The target is a DinB-like domain-containing protein.

Target sequence: MKKTFKEFASACEEVLKLQGVPEEKLCEPIQEGKWSVREIIGHLYYWDKFNLERMLPDMHDGADLRKFPDHDEHNAEAISFLQDEPVEAIVDRFVETRQVLTGKLVSLDGNMRFTIGGGKRKLSVESFTKIFVKHDTHHLKQIAEKLSEN

Starting minibinder sequence: MTNKEKAKKIVENFKKNPEAAFEFIMDEVSSASPGGDPQAVLELMDTVSMFDEQGNYDEEEFEEKLEEISKKHGMPN

A model of the two together, with the target as the first chain:
């Protein structure tokens, strides 16, 4: 398995480290006016759900995939969709969905090239996945910083 | 890092090979995006298409594109 896909899968291990952290801590905003850890995990899950349901089914050589959603709308949808879910259920959804998504990404033809939303950049499955590895890294740092503070 | 500094570094990395430019964008440029927006990363990666196969490009046009993307996504410049 290529390094990119190993990195993408590794978010499951990082998120599973939250087991045993009190739910109250995971529901606190990381900073005034920001998301909680719960909301960040839900956000990561909701992107994985979008990719699994809307992007990967259309992936083939020469495809033009649908445009990424408006980020404010997508973020608001994630919060609404998960608003009644306890944090442990959101963690379970994320881990389960990420495992399925990783398996599909690894199984796709590494030589295929596609565009997104009429863009000019031709992507591979690996370069597509790298976008979300960097996204994970950003948010996992936020989580780690929050949990190390007190 | 200013958009002028970003542009110079992207060009420096592209002259090594296009993959080096993509890695620089992902590692150094995308980390400045509020909330780690995948669309911002995608748009920044698309700017490499402004180089021809020999690495020629319009320096002013490229810098203007980086400024446009930075303003659109609330990124520091």
């Amino acid at each position: 398995m290529k390094k990119t896909f190993k990195e993408f899968a590794s978010a499951c291990e990082e998120v599973l480290k939250l087991q045993g952290v009190p739910e109250e801590k995971l529901c606190e905003p990381i900073q005034e006016g920001k998301w909680s850890v719960r909301e960040i995990i839900g956000h990561l899950y909701y992107w994985d759900k979008f990719n699994l349901e809307r992007m990967l089914p259309d992936m083939h050589d020469g495809a033009d995939l649908r445009k990424f959603p408006d980020h404010d709308e997508h973020n608001a949808e994630a919060i609404s969709f998960l608003q009644d879910e306890p944090v442990e259920a959101i963690v379970d959804r994320f881990v389960e969905t990420r495992q399925v998504l990783t398996g599909k990404l690894v199984s796709l033809d590494g030589n295929m090239r596609f565009t997104i939303g009429g863009g000019k950049r031709k992507l591979s499955v690996e370069s597509f996945t790298k976008i979300f590895v960097k996204h994970d890294t950003h948010h996992l740092k936020q989580i780690a910083e929050k949990l190390s503070e007190n | 890092m200013t958009n002028k500094e970003k542009a110079k570094k992207i060009v420096e990395n592209f002259k090594k090979n296009p993959e080096a430019a993509f890695e620089f964008i992902m590692d150094e440029v995308s980390s400045a995006s509020p909330g780690g927006d995948p669309q911002a990363v995608l748009e920044l990666m698309d700017t490499v298409s402004m180089f021809d196969e020999q690495g020629n490009y319009d320096e002013e046009e490229f810098e203007e594109k980086l400024e446009e993307i930075s303003k659109k996504h609330g990124m520091p410049n």

Every verdict on binding here comes from a predicted interface, so structures and outcomes alike are computed, not measured.

## Step 1: Proline in helix 3

Q: With the starting binder as the template, what does Asp46→Pro do?

A: The predicted effect is negative. Asp46 hydrogen-bonds to the backbone of target Arg121. Proline lacks its carboxylate and may distort helix 3, though the variant cannot be placed reliably enough to confirm this.

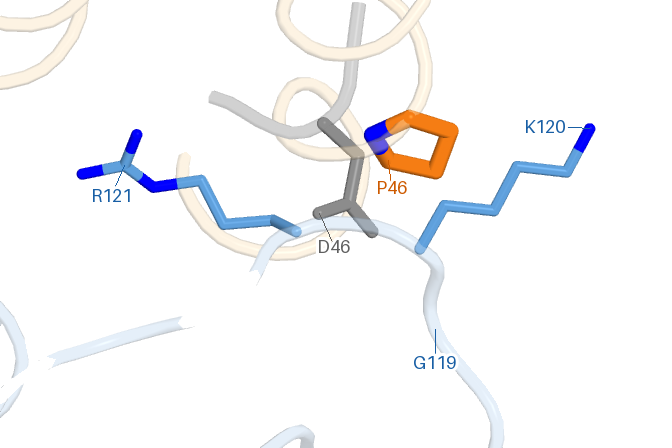
Asp46→Pro is overlaid on the template's pose near target Gly119, Lys120 and Arg121, with the old side chain gray, the new orange and target residues blue. Only one of the repeated predictions is pictured each time, with dashes for its possible hydrogen bonds; the text counts only contacts that most of the models share.

## Step 2: Two nonpolar swaps

Q: How does Pro38→Ile + Leu42→Met fare?

A: It ranks lower. In the template, Pro38 nestles against target Trp47, Phe68, Phe132 and His135, while Leu42 meets target Phe68, Ile116 and Leu123. The replacements may fit less well, but their position on the target is uncertain.

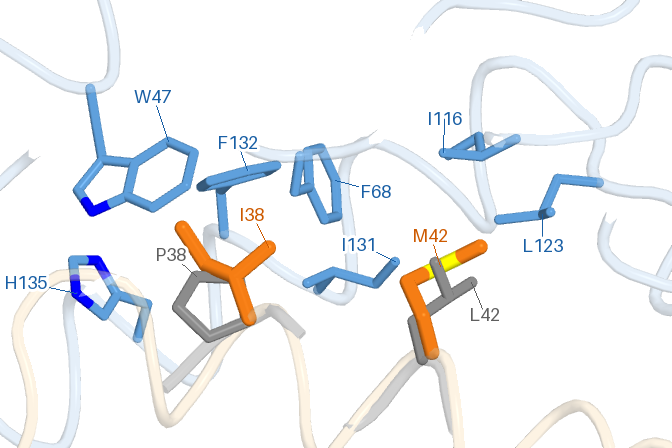
Pro38→Ile + Leu42→Met is overlaid on the template's pose near target Trp47, Phe68, Ile116 and Phe132.

## Step 3: Rings on two helices

Q: What follows from Ser30→Phe + Leu42→Tyr?

A: The pair is predicted to stabilize the complex greatly, and becomes the template. On helix 2, Ser30 only grazes target Lys134, whereas Phe30 lies against Lys134, His135 and His138. On helix 3, Tyr42 retains leucine's packing with target Ile116 and Leu123, trades Phe68 for Gly119 and Arg121, and hydrogen-bonds to the backbones of Ile116 and Arg121. Broader packing and polar anchoring may both contribute.

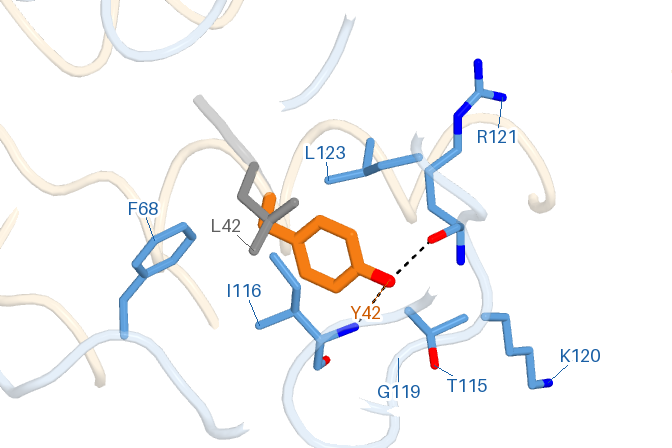
Leu42→Tyr is shown with target Ile116, Gly119, Arg121 and Leu123.

## Step 4: Rings around the loop

Q: What about Gly35→Tyr + Gln39→Phe?

A: This is predicted to be very damaging. In the binder's loop, Tyr35 keeps glycine's backbone hydrogen bonds to target His43 and His135, adds one to His139 and touches Trp35. Phe39 still meets target Lys67 and Phe68 but loses glutamine's bond to the Phe68 backbone. That loss, or loop strain, may outweigh the added contacts.

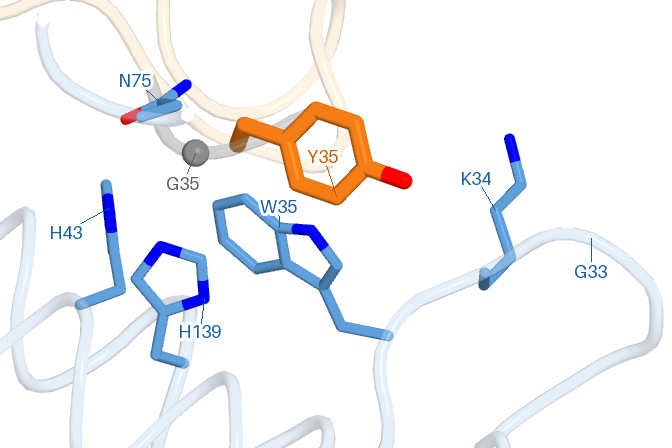
Gly35→Tyr is shown with target Trp35, His43 and His139.

## Step 5: The start of helix 3

Q: How does Pro38→Tyr + Val41→Trp compare?

A: It ranks far lower. Pro38 rests on the target's aromatic patch of Trp47, Phe68 and Phe132, and Val41 on target Ile131. Two bulky rings may crowd this area, but no dependable binding arrangement emerges to show it.

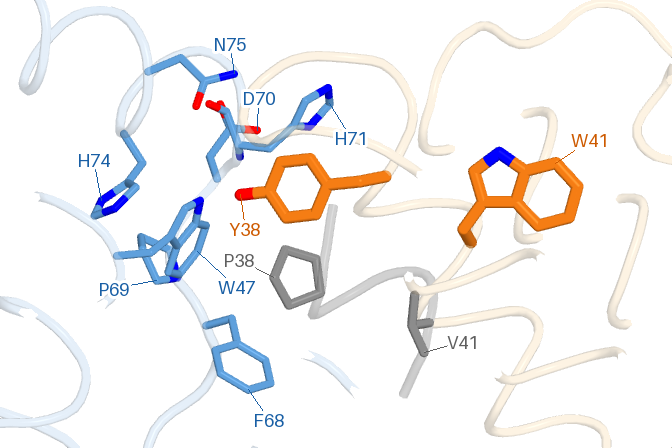
Pro38→Tyr + Val41→Trp is overlaid on the template's pose near target Trp47, Phe68 and His71.

## Step 6: Two aspartates

Q: What is the effect of Asp27→Thr + Asp46→Ala?

A: The mutations are predicted to destabilize the complex. Thr27 gives up the salt bridge to target Lys134. Ala46 still touches target Arg121, but aspartate's hydrogen bonds to the Lys120 and Arg121 backbones vanish. Either acid could matter beside these basic residues.

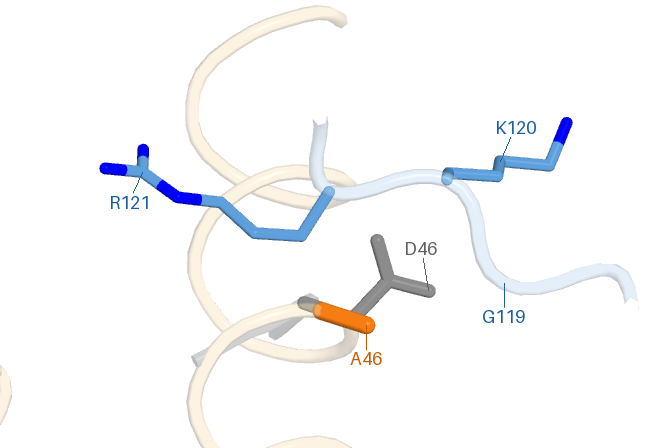
Asp46→Ala is shown with target Gly119, Lys120 and Arg121.

## Step 7: Two amides

Q: Where does Asp37→Asn + Ala40→Gln rank?

A: It ranks about level, so the template stays. Like aspartate, Asn37 touches and hydrogen-bonds to target His71, suggesting that the charge is dispensable. Binder position 40 has no lasting target contact with either side chain.

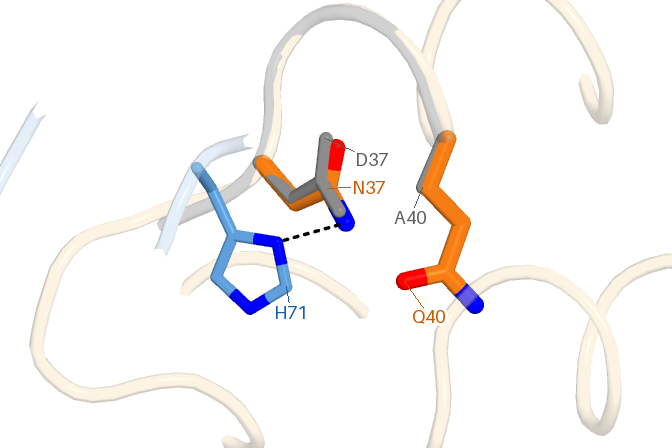
Asp37→Asn + Ala40→Gln is shown with target His71.

## Step 8: A methyl group

Q: What does Ser33→Thr do in the loop?

A: The predicted effect is positive, and Thr33 joins the template. Serine merely brushes target His71, while threonine settles against it, plausibly through its extra methyl group. The binder's Gly35 also gains a backbone hydrogen bond to target His139.

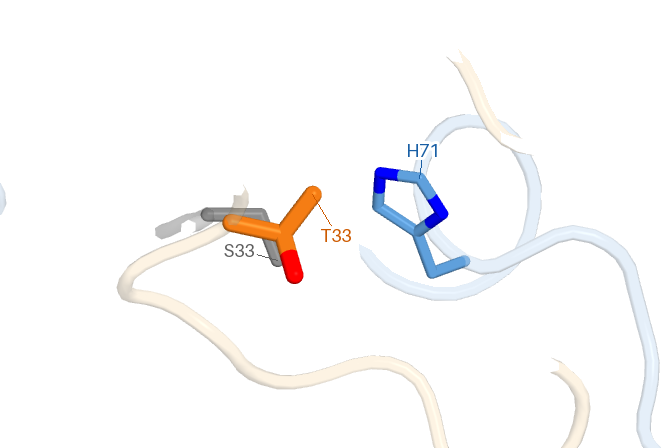
Ser33→Thr is shown with target His71.

## Step 9: Neighbors on helix 3

Q: How does Met45→Gln + Asp46→Gly turn out?

A: The predicted effect is strongly negative. Met45 has only glancing contacts, whereas Gln45 hydrogen-bonds to target Arg121 and the Ser127 backbone. However, Gly46 loses aspartate's bonds to the backbone of target Lys120 and Arg121, and the binder shifts. Losing that anchor and making the helix more flexible may explain the drop.

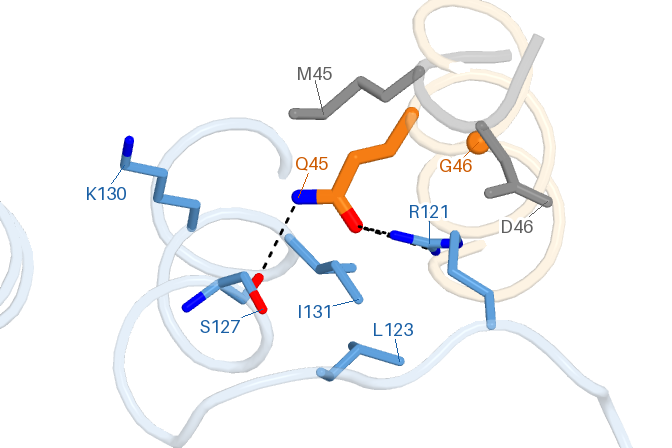
Met45→Gln + Asp46→Gly is shown near target Arg121 and Ser127, with the template overlaid on the new pose.

## Step 10: The loop and helix 4

Q: What comes of Asp37→Ala + Glu67→Leu?

A: The pair is predicted to be advantageous, and both mutations enter the template. Ala37 stays against target His71 without aspartate's hydrogen bond, and binder position 67 has no stable target contact before or after. Elsewhere, binder Phe30 gains a backbone hydrogen bond to target His138, while Thr33 loses its packing with target His71. These mixed changes do not clearly explain the gain.

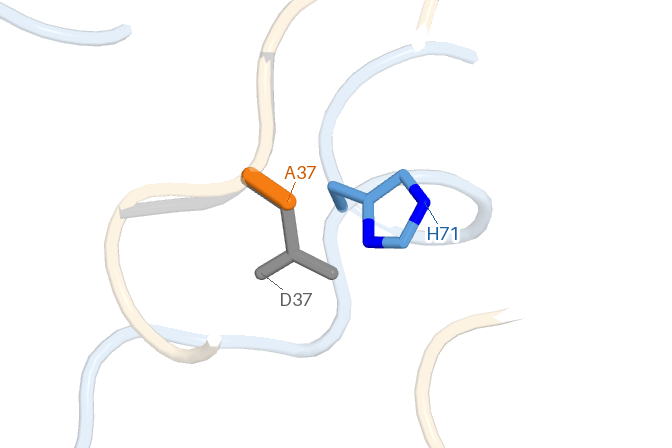
Asp37→Ala is shown with target His71.

## Step 11: Helix 2 and the loop

Q: How does the complex respond to Phe30→His + Gly36→Leu?

A: The variant ranks much lower. Phe30 covers target Lys134, His135 and His138, but the smaller, more polar His30 only skims Lys134 and His138. Leu36, like glycine, hardly engages the target. The binder moves, and its Gly35 loses backbone bonds to target His43 and His135. Poorer packing or a less pliable loop could be responsible.

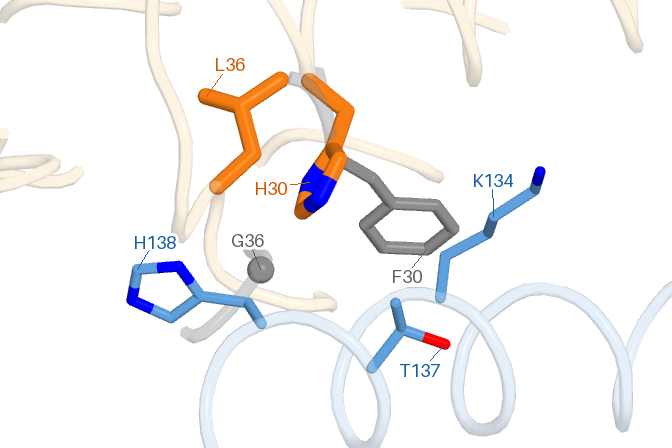
Phe30→His + Gly36→Leu is shown near target Lys134 and His138, with the template overlaid on the new pose.

## Step 12: Two polar side chains

Q: What happens with Gly35→Asn + His73→Ser?

A: This is predicted to destabilize the complex markedly. Gly35 makes backbone hydrogen bonds to target His43, His135 and His139; Asn35 touches target Trp35 but keeps only the His43 bond. Binder position 73 scarcely reaches target His71 either way, making the loop mutation the likelier, though unproven, cause.

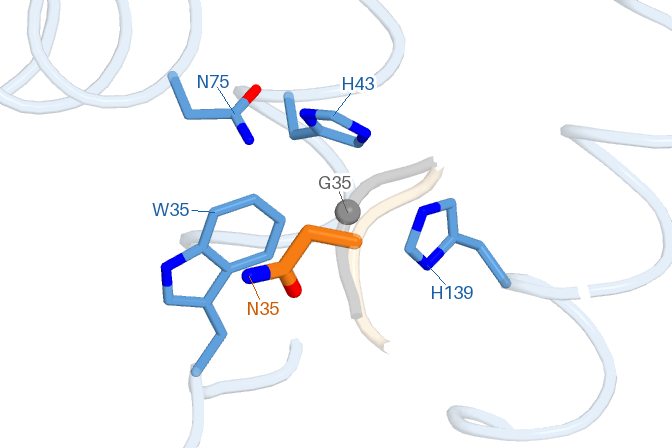
Gly35→Asn is shown with target Trp35, His43 and His139.

## Step 13: Larger rings

Q: How does Pro38→Phe + Tyr42→Trp fare?

A: It is predicted to be highly damaging. Phe38 extends beyond the aromatic patch to target Ile131 and His135. Trp42 packs broadly but lacks tyrosine's bonds to the backbone of target Ile116 and Arg121. The binder shifts, and its Met26 leaves target Lys130 and Ile131, suggesting that the added bulk disturbs the wider fit.

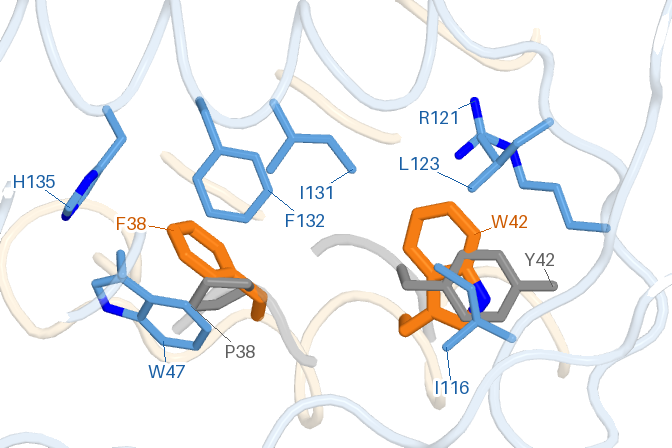
Pro38→Phe + Tyr42→Trp is shown with target Trp47, Ile116, Arg121 and Phe132.

## Step 14: An acid and a ring

Q: What does Tyr42→Glu + Ser49→Tyr bring?

A: The design ranks far lower. Glu42 hydrogen-bonds to the backbone of target Lys120 and Arg121 but abandons Ile116 and Leu123, nonpolar residues that probably suit a ring better. Tyr49 loses serine's hydrogen bond to target Arg121 and finds no consistent partner.

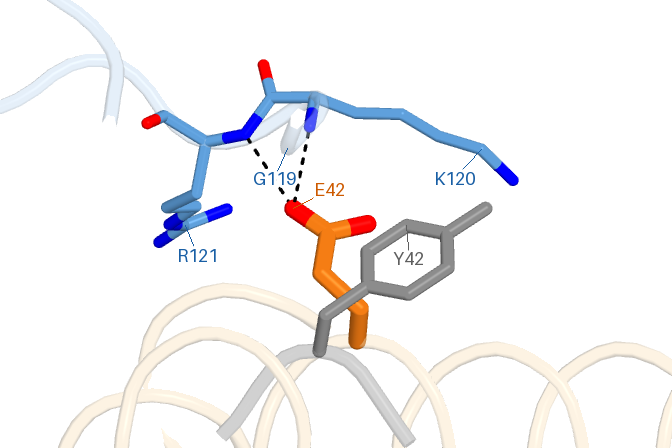
Tyr42→Glu is shown near target Gly119, Lys120 and Arg121, with the template overlaid on the new pose.

## Step 15: Positions 23 and 38

Q: What is the result of Glu23→Asp + Pro38→Phe?

A: The pair is predicted to be tolerated, ranking about the same, and is not carried forward. The shorter Asp23 keeps the salt bridge to target Lys130 but not to Lys134. Phe38 adds packing with target Ile131 and His135, while binder Gly35 exchanges its histidine bonds for one to target Asn75. Gains and losses may cancel.

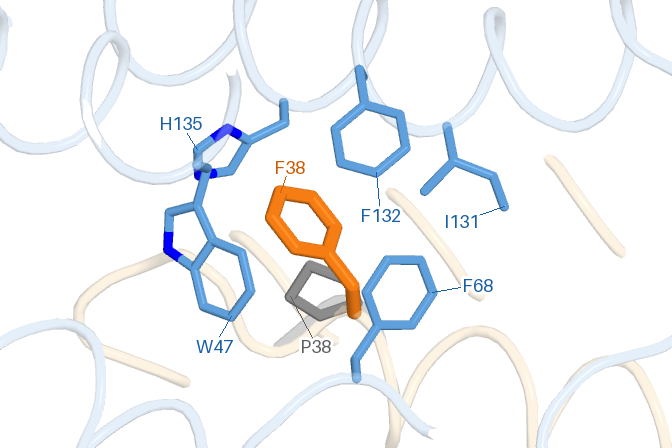
Pro38→Phe is shown with target Trp47, Phe68, Ile131, Phe132 and His135.

## Step 16: Position 38 alone

Q: And Pro38→Phe by itself?

A: The predicted effect is negative. Phe38 again reaches more of the target than proline, and binder Gly35 again lets go of target His43, His135 and His139, which may be the cost. Asp23 apparently offsets this in step 15, although the contacts do not reveal how.

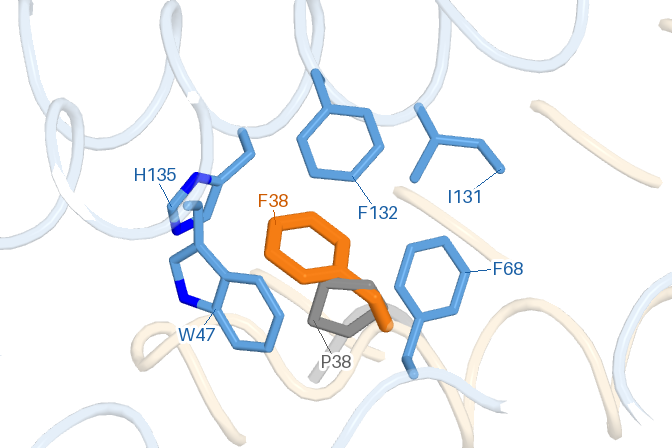
Pro38→Phe is shown among target Trp47, Phe68, Ile131, Phe132 and His135.

## Step 17: Changing charges

Q: Where does Glu19→Arg + Asp46→Ser land?

A: It ranks much lower. The template's Glu19 forms a salt bridge with target Lys130, and its Asp46 holds the target backbone at Lys120 and Arg121. Arginine could repel Lys130 and serine may be too short, but the variant's placement is too uncertain to tell.

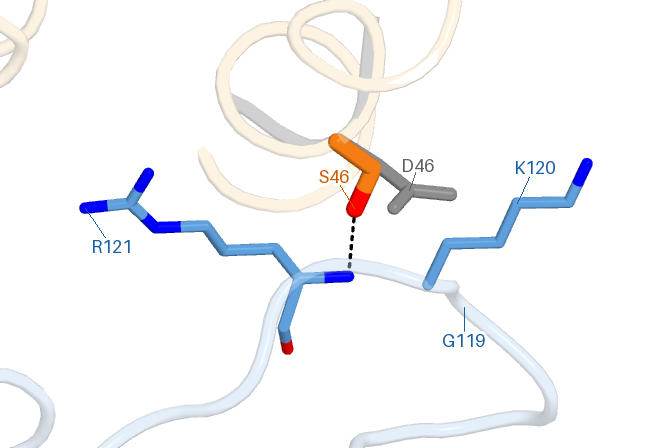
Asp46→Ser is shown with target Gly119, Lys120 and Arg121.

## Step 18: Hydroxyl side chains

Q: What does Phe22→Tyr + Ser49→Thr do?

A: It is predicted to be damaging. Tyr22 preserves phenylalanine's packing with target Arg121 and adds a hydrogen bond. Thr49 loses serine's bond to that arginine and touches target Lys120 instead, while binder Gly35 loses its bond to target His139. The new bond seemingly fails to repay these losses.

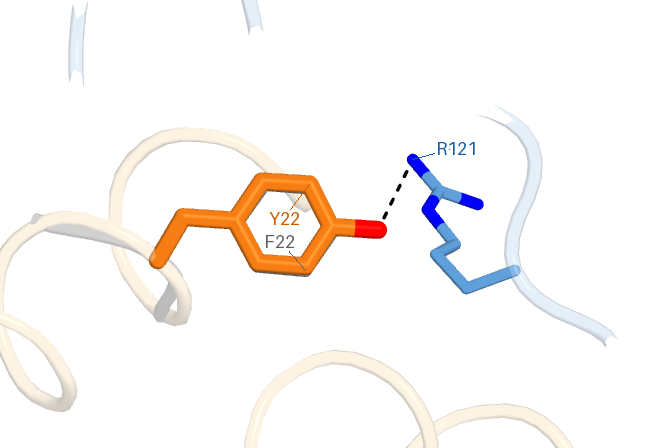
Phe22→Tyr is shown with target Arg121.

## What the predictions favor

The best design is the template from step 10, which carries Ser30→Phe + Ser33→Thr + Asp37→Ala + Leu42→Tyr + Glu67→Leu. It ranks far higher than the start, and its interface is predicted with confidence.

Final sequence: MTNKEKAKKIVENFKKNPEAAFEFIMDEVFSATPGGAPQAVYELMDTVSMFDEQGNYDEEEFEEKLLEISKKHGMPN

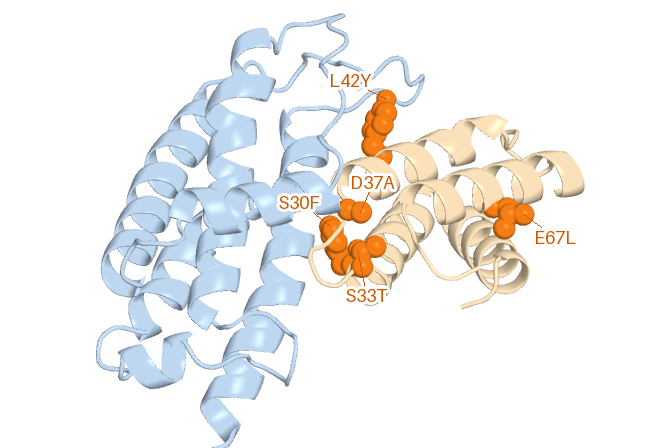
The final complex shows the target in pale blue and the binder in pale orange, with mutated side chains as orange spheres.

The predictions favor two aromatic anchors on the binder, introduced together: Phe30 against target Lys134, His135 and His138, and Tyr42, which combines nonpolar packing with hydrogen bonds to the target's loop backbone. Around them, acids at binder positions 19, 23 and 27 face target Lys130 and Lys134. Binder Asp46 holds the backbone of target Lys120 and Arg121, and binder Ser49 bonds to that arginine.

In and beside the binder's loop, the predictions favor compact residues: Thr33, Gly35 at the target's histidines, Ala37 and Pro38 on the aromatic patch. They weigh against replacing Phe30, Gly35, Tyr42 or Asp46, although most of that evidence comes from paired mutations. No larger residue tried at position 38 improves the ranking, even when it touches more of the target.